A minibinder and its mutants against an RNase H-like domain from Austropuccinia psidii

The surface that the binder covered was a largely hydrophobic stretch of beta strands, bordered by loops carrying aromatic and charged side chains. It belonged to the reverse transcriptase/retrotransposon-derived protein RNase H-like domain-containing protein of Austropuccinia psidii MF-1. The 63-residue minibinder lay across it, making contact mainly through its first and third helices.

Target sequence: MKISLKKCNFGFEELKALRNVVIGLTLGIDKNKVAAVLLKPIPQNKKEMMSFLGFESYYRQHLKDFAILAKSLYRICDQQTVFEMTQERIKAYEKIKKALTEAPLLIMPDWNIPFKLYIDSCGDGLGAALHQVQIIDDTPTEGLVCYISRQIKPTEARYGASQVLVFGMGT

Starting binder: MELTKEQKEMRDFAAGALIIVELVMRGADDKVVDEIIEESKNPKAKKALKELKEKMKELVKNS

Predicted complex (target, then binder):
């Protein structure tokens, strides 16, 4: 993105969308609400799918690679798309439900401690996990602050491997 | 349940971090990345995002 023609509208619109995403509860997933979602049948129309995705998106910080897993499900909610639960979409739906049951607790971040960002680029997706090492009961304990993920086009990917970046205050 | 001020700030910080990673990976001009950083209202978050930008640039340069 080297030219600023029209303020790089493509990137600007994507940045706005990312910033407006509502990301989940602070510390943990309400187990009673999770149990209720797990018992619901597969969505049979766009309204039910939108309700499911709204619930899951609310817990997005607890769900590794959510944007990647939900790709085909979001497309079914497009007004131009006929509602159809293909095998691909059924698998995506079941994977998201499983991820919700396996979701880790999140730690409360401390801005005075460095962050660790685990970056994983694969296929057409970029995923990241934000961590911190905090002293709990005199013991260094690494905890998850949140998951973040985004779909990227394969021709735009520059890395296909895991990376770890440590940054922030902590010298 | 409503997001607290701290949770909203963390949400914005995490989103900014991922955006910076993507932009640096794509070879975006520093001014574009700096505009994202300067939108952060939390001074500690802004300082951390500046450091993230530099570390990510070093990573890209050495690959």
């Amino acid at each position: 993105m080297k030219i600023s023609l029209k303020k790089c509208n493509f990137g600007f619109e994507e940045l706005k969308a990312l910033r407006n995403v509502v990301i989940g509860l602070t510390l943990g997933i309400d187990k009673n609400k999770v149990a209720a979602v797990l018992l619901k049948p597969i969505p049979q129309n766009k309204k039910e799918m939108m309700s499911f995705l709204g619930f899951e998106s609310y817990y997005r910080q607890h769900l590794k690679d959510f944007a990647i897993l939900a790709k085909s499900l979001y497309r079914i909610c497009d007004q131009q798309t006929v509602f159809e639960m293909t095998q691909e979409r059924i698998k995506a739906y079941e994977k998201i439900k499983k991820a919700l049951t396996e979701a880790p607790l999140l730690i409360m971040p401390d801005w005075n401690i460095p962050f660790k960002l685990y970056i994983d680029s694969c296929g057409d997706g970029l995923g990241a996990a934000l961590h911190q090492v905090q002293i709990i009961d005199d013991t260094p304990t690494e905890g998850l602050v949140c998951y973040i993920s985004r779909q990227i086009k394969p021709t735009e990917a520059r890395y296909g491997a895991s990376q770890v970046l440590v940054f922030g205050m902590g010298t | 349940m409503e997001l607290t001020k701290e949770q909203k700030e963390m949400r914005d910080f995490a989103a900014g971090a991922l955006i910076i990673v993507e932009l640096v990976m794509r070879g975006a001009d520093d001014k574009v990345v700096d505009e994202i950083i300067e939108e952060s209202k939390n001074p500690k978050a802004k300082k951390a995002l500046k450091e993230l930008k530099e570390k990510m640039k070093e990573l890209v340069k050495n690959s």

All structures and binding effects described here were computed, and none was measured. Each mutant was built from and compared with the current lead, initially the starting binder. Mutations always refer to the binder.

1. Arginine 11 to methionine, phenylalanine 13 to tyrosine and arginine 26 to tyrosine together reduced predicted binding. Both first-helix arginines had only grazed the target, whereas Phe13 had nestled among target Trp111, Phe115, Leu130 and Phe167. Burying a hydroxyl there may have been costly, but the mutant could not be placed reliably, so the cause stayed uncertain.

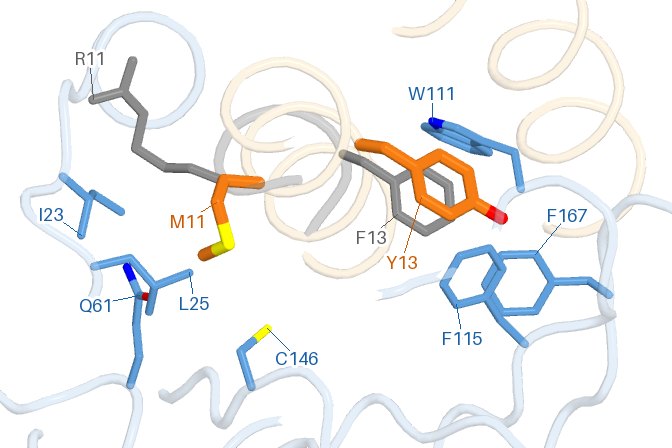
Phenylalanine 13 to tyrosine and arginine 11 to methionine, with old side chains gray, new ones orange, and target residues including Gln61, Trp111 and Phe115 blue. Here and below, any dashes link polar atoms that lie close in one sampled model; the text counts only contacts that most of the models share.

2. Glutamate 51 to arginine left predicted binding about unchanged and was not kept. Both residues hydrogen-bonded from the third helix to the backbone of target Gly168, while packing moved from target Phe167 to Thr171. The binder shifted and picked up contacts elsewhere, without a net benefit.

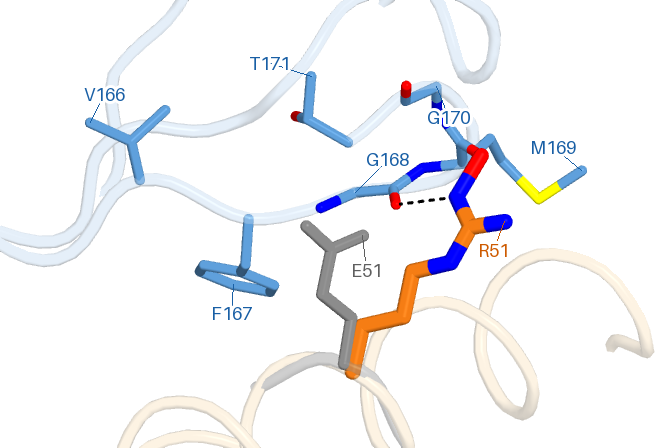
Glutamate 51 to arginine beside target Phe167, Gly168 and Thr171.

3. Lysine 44 to histidine with valine 60 to leucine was predicted to be neutral, and the current lead stood. In a shifted pose, binder His44 still lay against target Trp111 but lacked the lysine's hydrogen bond to Asn112. Further along the third helix, Leu60 packed against target Tyr159, which valine had hardly reached. Gain and loss may have cancelled.

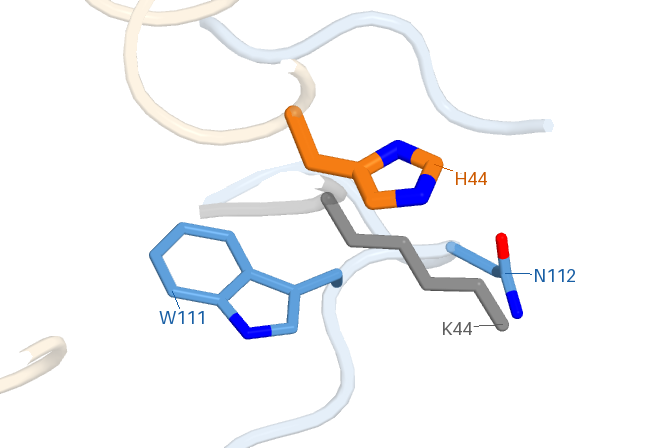
Lysine 44 to histidine beside target Trp111 and Asn112.

4. The mutant combining alanine 14 to glycine, lysine 44 to phenylalanine and leucine 52 to tyrosine scored below the current lead. It gave no dependable model of the complex. Binder Ala14 had touched target Ile148, Lys44 had bonded to target Asn112, and Leu52 had fitted among target Leu117, Leu165 and Phe167. Glycine may have loosened the first helix, or tyrosine crowded its hydrophobic site.

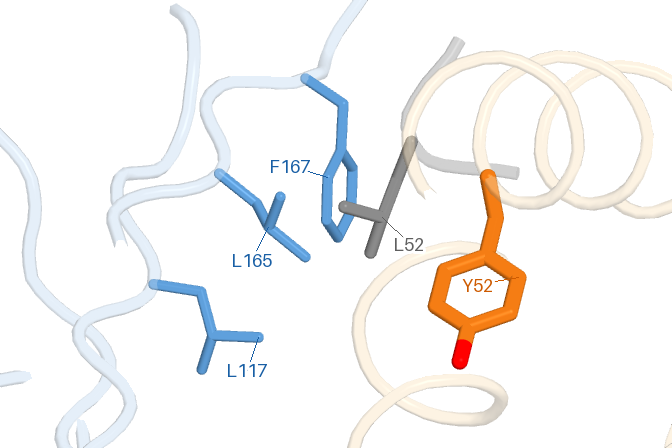
Leucine 52 to tyrosine with target Leu117, Leu165 and Phe167.

5. Changing aspartate 29 to asparagine made no appreciable difference to predicted affinity, and the aspartate stayed. Neither residue made lasting contact with the target from this loop. The pose moved and binder Glu6 met target Met108, but removing the charge appeared to matter little.

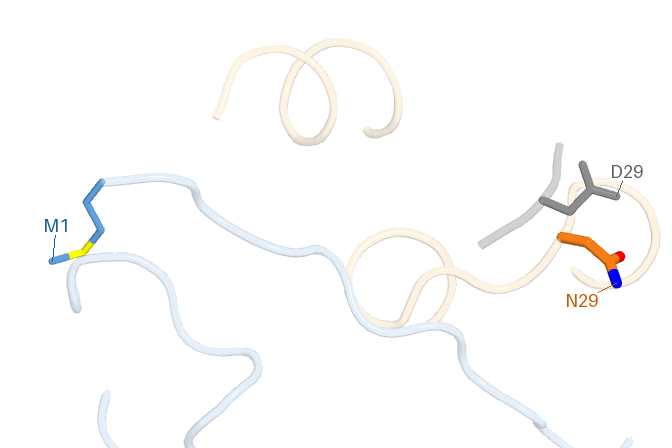
Aspartate 29 to asparagine, drawn with target Met1.

6. Glutamine 7 to glutamate with serine 63 to glutamine improved predicted binding, and this mutant became the current lead. The contacts did not explain the gain. In the first helix, position 7 lost its hydrogen bond and packing with target Thr26. At the binder's C terminus, position 63 gave up target Tyr159 for a glancing contact with target Gln163.

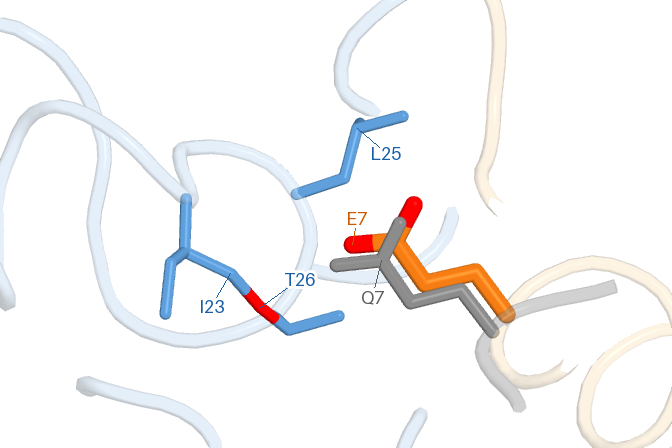
Glutamine 7 to glutamate near target Ile23, Leu25 and Thr26.

7. With leucine 18 to phenylalanine, isoleucine 19 to glutamate and valine 21 to leucine, predicted affinity was lower. On the first helix, Phe18 added target Ala128 to its neighbours and Leu21 added target Leu126. However, Glu19 lost the isoleucine's packing against target Arg150, and binder Leu52 parted from target Leu165. Extra bulk on one helix may have disturbed the seating of the other.

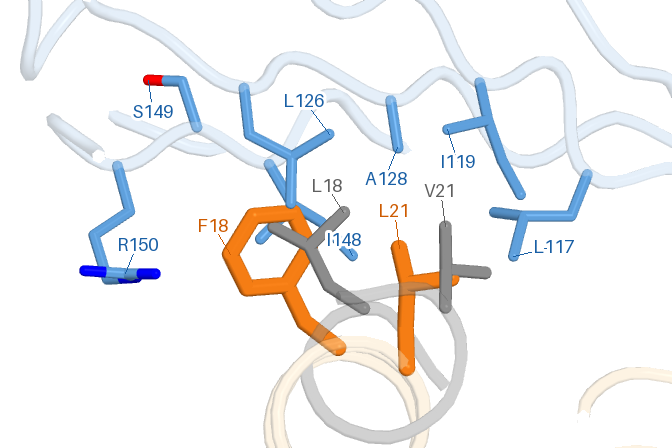
Leucine 18 to phenylalanine and valine 21 to leucine among target Ile119, Leu126, Ala128 and Ile148.

8. Arginine 11 to valine plus phenylalanine 13 to histidine was predicted to bind far worse. No trustworthy pose emerged. Valine removed a positive charge from beside target Arg60, which might have helped, but also replaced a side chain resting on target Gln61. The likelier problem was polar histidine in the hydrophobic hollow that binder Phe13 had filled.

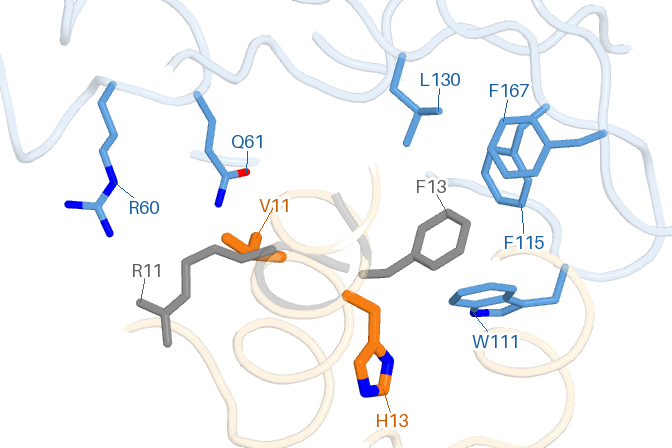
Phenylalanine 13 to histidine and arginine 11 to valine, laid onto the earlier pose near target Arg60, Gln61, Trp111 and Phe115.

9. Pairing phenylalanine 13 to tyrosine with glutamate 51 to tyrosine greatly reduced predicted binding. The complex could not be modelled with confidence, leaving the fate of the bond from position 51 to target Gly168 unknown. That position had accepted arginine, whereas binder Tyr13 had now appeared in two poorer mutants, so suspicion fell on its hydroxyl.

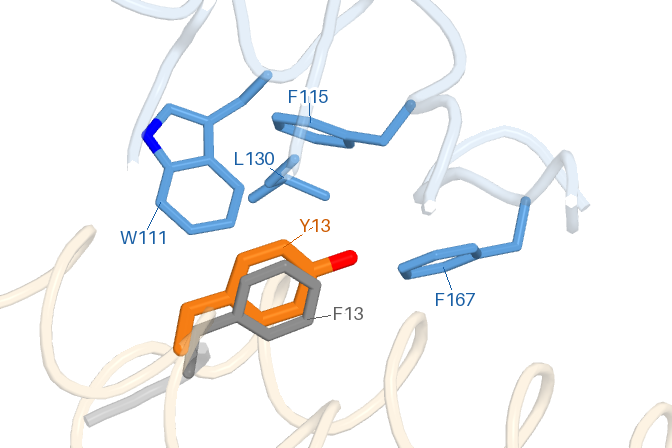
Phenylalanine 13 to tyrosine among target Trp111, Phe115, Leu130 and Phe167.

10. Alanine 45 to leucine and leucine 59 to methionine were together predicted to be strongly deleterious. From the third helix, Ala45 had sat against target Trp111 and Leu59 against target Gln163. Where an alanine already touches its partner there may be no room for leucine, although no reliable pose was available to check this.

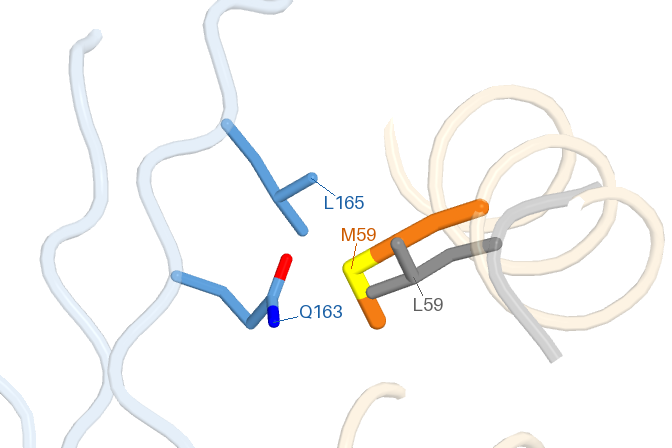
Leucine 59 to methionine beside target Gln163 and Leu165.

11. Alanine 17 to isoleucine, alanine 48 to isoleucine and glutamate 51 to asparagine gave higher predicted affinity, and all were carried forward. Binder Ala17 had scarcely reached target Leu117, but Ile17 packed against target Leu117, Leu130, Ile148 and Phe167. Binder Ile48 extended from target Phe167 to Trp111, Phe115, Gly168 and Met169, while binder Asn51 kept the bond to the Gly168 backbone. Filling hydrophobic space from both helices plausibly outweighed the contacts lost as the pose shifted, though no single mutation could be credited.

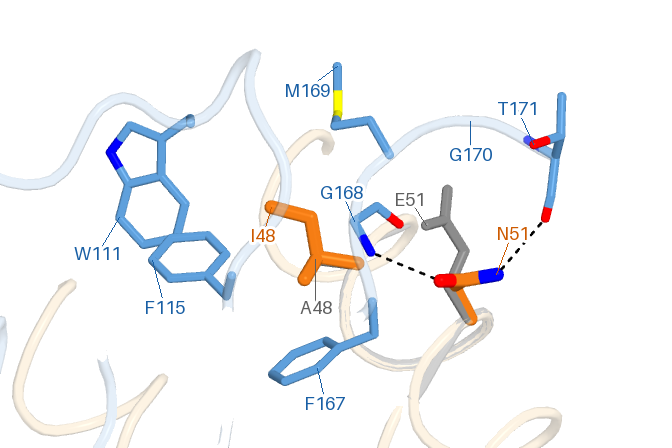
Alanine 48 to isoleucine and glutamate 51 to asparagine near target Trp111, Phe167 and Gly168, with the old binder laid onto the new pose.

12. A mutant carrying phenylalanine 13 to valine, glutamate 22 to methionine and glutamine 63 to methionine scored far below the current lead. Binder Val13 retained target Trp111 but fell short of Phe115 and Leu130. On the same helix, Met22 lay against target Phe10, Leu18 and Arg150 but could not form the glutamate's salt bridge to that arginine. New packing, including binder Met63 on target Tyr159, apparently could not repay these losses.

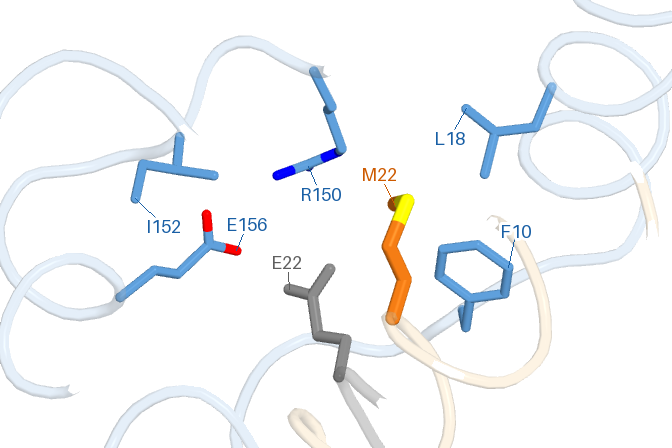
Glutamate 22 to methionine among target Phe10, Leu18, Arg150 and Glu156.

13. After glutamate 7 to methionine, phenylalanine 13 to lysine and leucine 52 to tryptophan, predicted binding was sharply reduced. The binder had no well-defined placement. Its Glu7 had touched target Leu25, its Phe13 the hollow beside target Phe115, and its Leu52 target Phe167. A buried charge at position 13 and an oversized ring at 52 were both plausible causes.

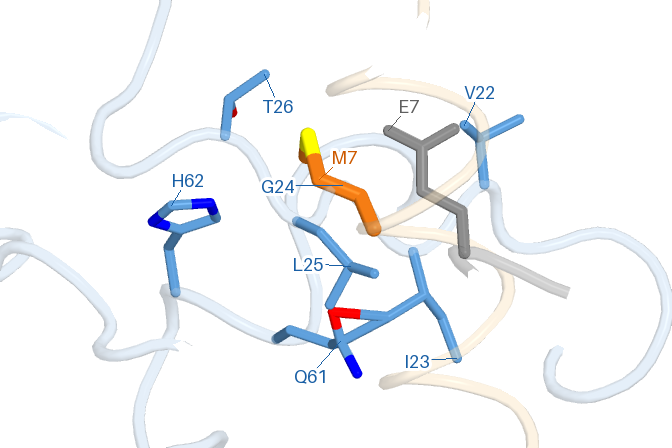
Glutamate 7 to methionine, laid onto the earlier pose near target Leu25, Thr26 and Gln61.

14. Alanine 15 to serine was predicted to be beneficial and joined the current lead. Neither side chain held a steady contact with the target, so the effect of this first-helix mutation was probably indirect. As the pose adjusted, binder Arg11 packed against target Tyr58 and bonded to its backbone, and binder Glu22 met target Ile152. Binder Arg26 also no longer sat near the like charge of target Arg150.

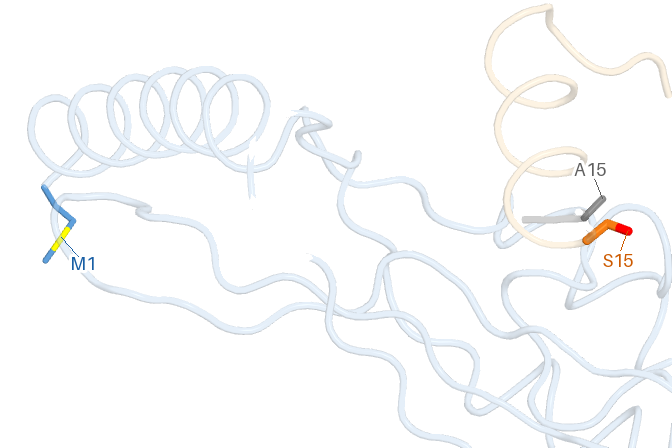
Alanine 15 to serine, drawn with target Met1.

15. Methionine 1 to aspartate with leucine 18 to glutamine lowered predicted affinity. Binder Leu18 had spanned target Leu126, Ile148, Ser149 and Arg150, of which glutamine kept only Ile148. The pose shifted, and the binder's N terminus lost its packing on target Tyr58. Both mutations put polar groups where nonpolar ones had made contact, and either could have been responsible.

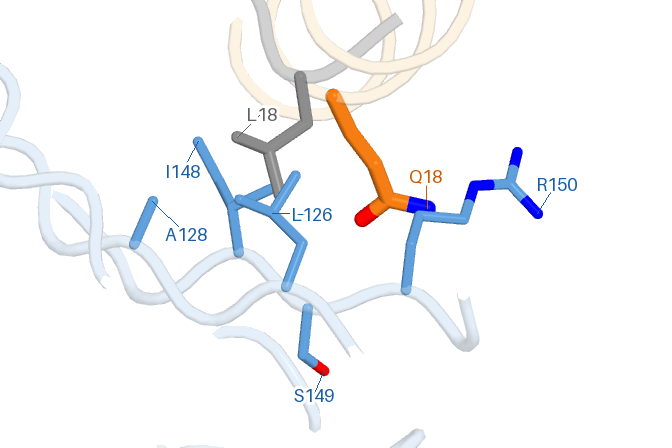
Leucine 18 to glutamine with target Leu126, Ile148, Ser149 and Arg150.

16. Returning glutamate 7 to glutamine gave a mutant predicted to bind worse. Both residues only brushed the target, though binder Arg11 lost its packing on target Tyr58. This single mutation supported a role for glutamate in the gain of mutant 6, perhaps through longer-range electrostatics or the positioning of Arg11.

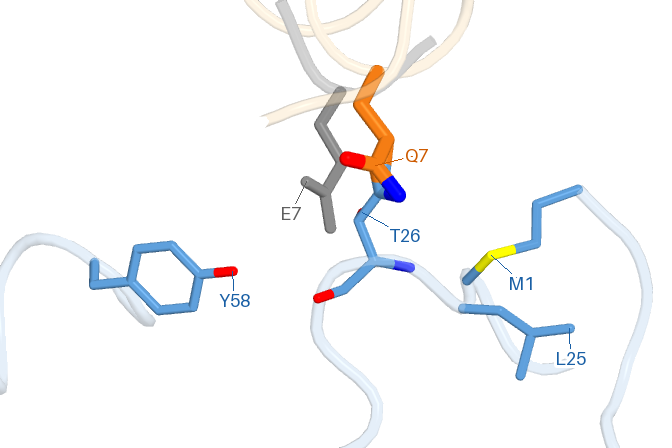
Glutamate 7 to glutamine near target Leu25, Thr26 and Tyr58.

17. Methionine 1 to leucine, isoleucine 19 to aspartate and methionine 56 to tyrosine improved predicted binding, making this mutant the current lead. Binder Leu1 kept target Tyr58 and added target Arg19. Binder Asp19 replaced packing on target Arg150 with a salt bridge, which glutamate had not formed in mutant 7, perhaps because of its length or its different neighbours. On the third helix, Tyr56 retained target Leu165, reached Ile119 and hydrogen-bonded to Gln163, suiting a site that was partly hydrophobic and partly polar. Any of these could have contributed.

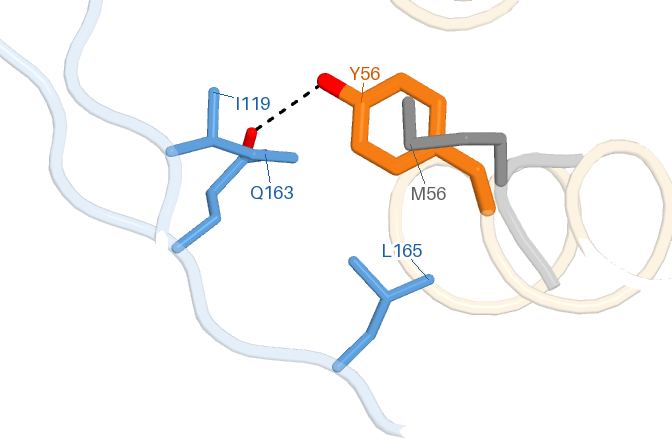
Methionine 56 to tyrosine with target Ile119, Gln163 and Leu165.

18. Leucine 1 to proline with isoleucine 17 to valine scored about level with the current lead and was not adopted. Binder Pro1 kept target Tyr58 but not Arg19, and binder Val17 kept target Leu117 and Ile148 but not Leu130 or Phe167. A smaller branched side chain seemed to fill enough of the space at position 17.

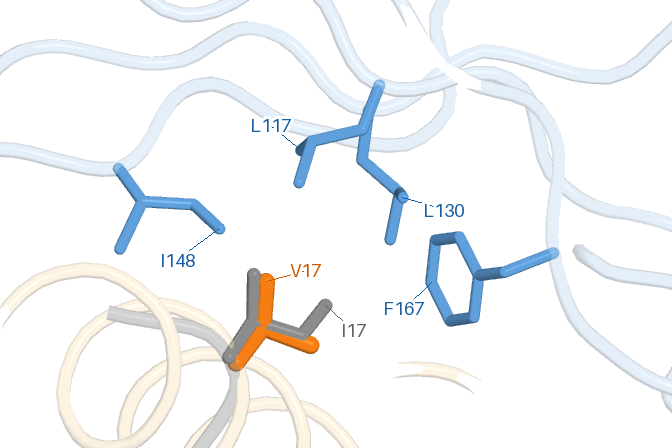
Isoleucine 17 to valine among target Leu117, Leu130, Ile148 and Phe167.

19. Alanine 14 to valine, serine 15 to tyrosine and leucine 18 to methionine were jointly predicted to be deleterious. Binder Val14 added target Cys146 and binder Met18 added target Ala128, but position 15 lost the backbone hydrogen bond it had by then formed with target Arg150. Binder Leu1 and Leu3 also left target Tyr58. The larger side chains may have seated the first helix less well despite their new contacts.

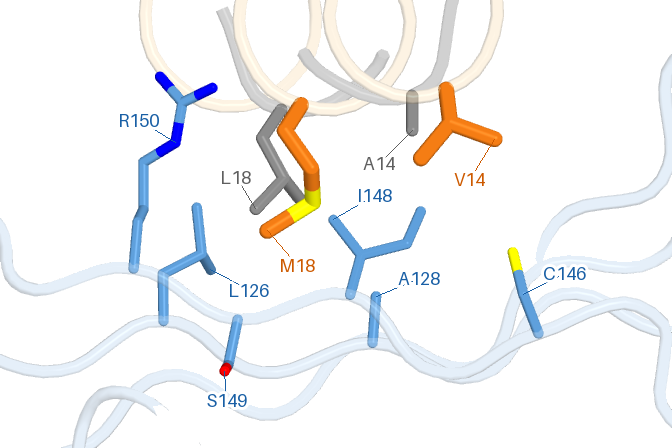
Leucine 18 to methionine and alanine 14 to valine near target Leu126, Ala128, Cys146 and Ile148.

The best design overall was mutant 17, which had a confidently modelled interface and was predicted to bind far better than the starting binder. It differed from the start by Leu1, Glu7, Ser15, Ile17, Asp19, Ile48, Asn51, Tyr56 and Gln63.

Final binder: LELTKEEKEMRDFASGILDIVELVMRGADDKVVDEIIEESKNPKAKKILKNLKEKYKELVKNQ

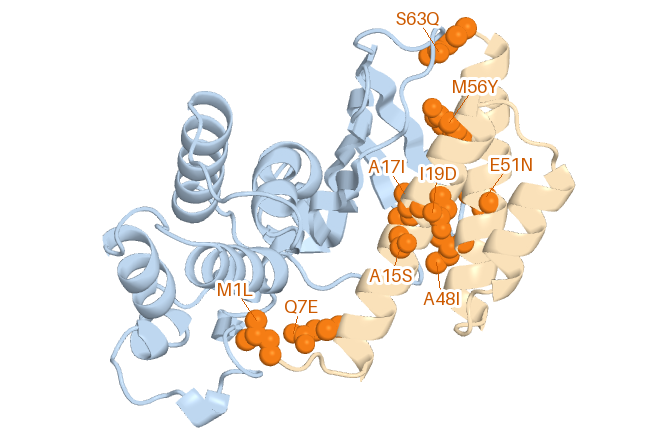
The whole final complex, with the target pale blue, the binder pale orange and side chains that differ from the start as orange spheres.

Against this target, the predictions favored a closely fitted hydrophobic face on two helices. On the binder's first helix, that meant phenylalanine at 13 against target Trp111, Phe115 and Leu130, isoleucine or valine at 17 over target Leu117, and leucine at 18 against target Leu126 and Ile148. On the third, it meant isoleucine at 48 and leucine at 52 around target Phe167, with tyrosine at 56 reaching target Ile119 and Gln163.

Around that core, they favored acidic residues at binder positions 19 and 22 to pair with target Arg150, and a polar residue at 51 able to bond to the backbone of target Gly168. Binder Glu7 and Ser15 were each supported by a single mutation, although their side chains made little direct contact.

Most other preferences were inferred from combined mutations and were less certain. With that limit, the predictions argued against replacing binder Phe13 or Leu18, removing the charge at 22, placing large aromatics at 52, or exchanging the alanines at 14 and 45. They favored added bulk where there seemed to be space to fill, as at 17 and 48, and small side chains where the helices already lay close to the target.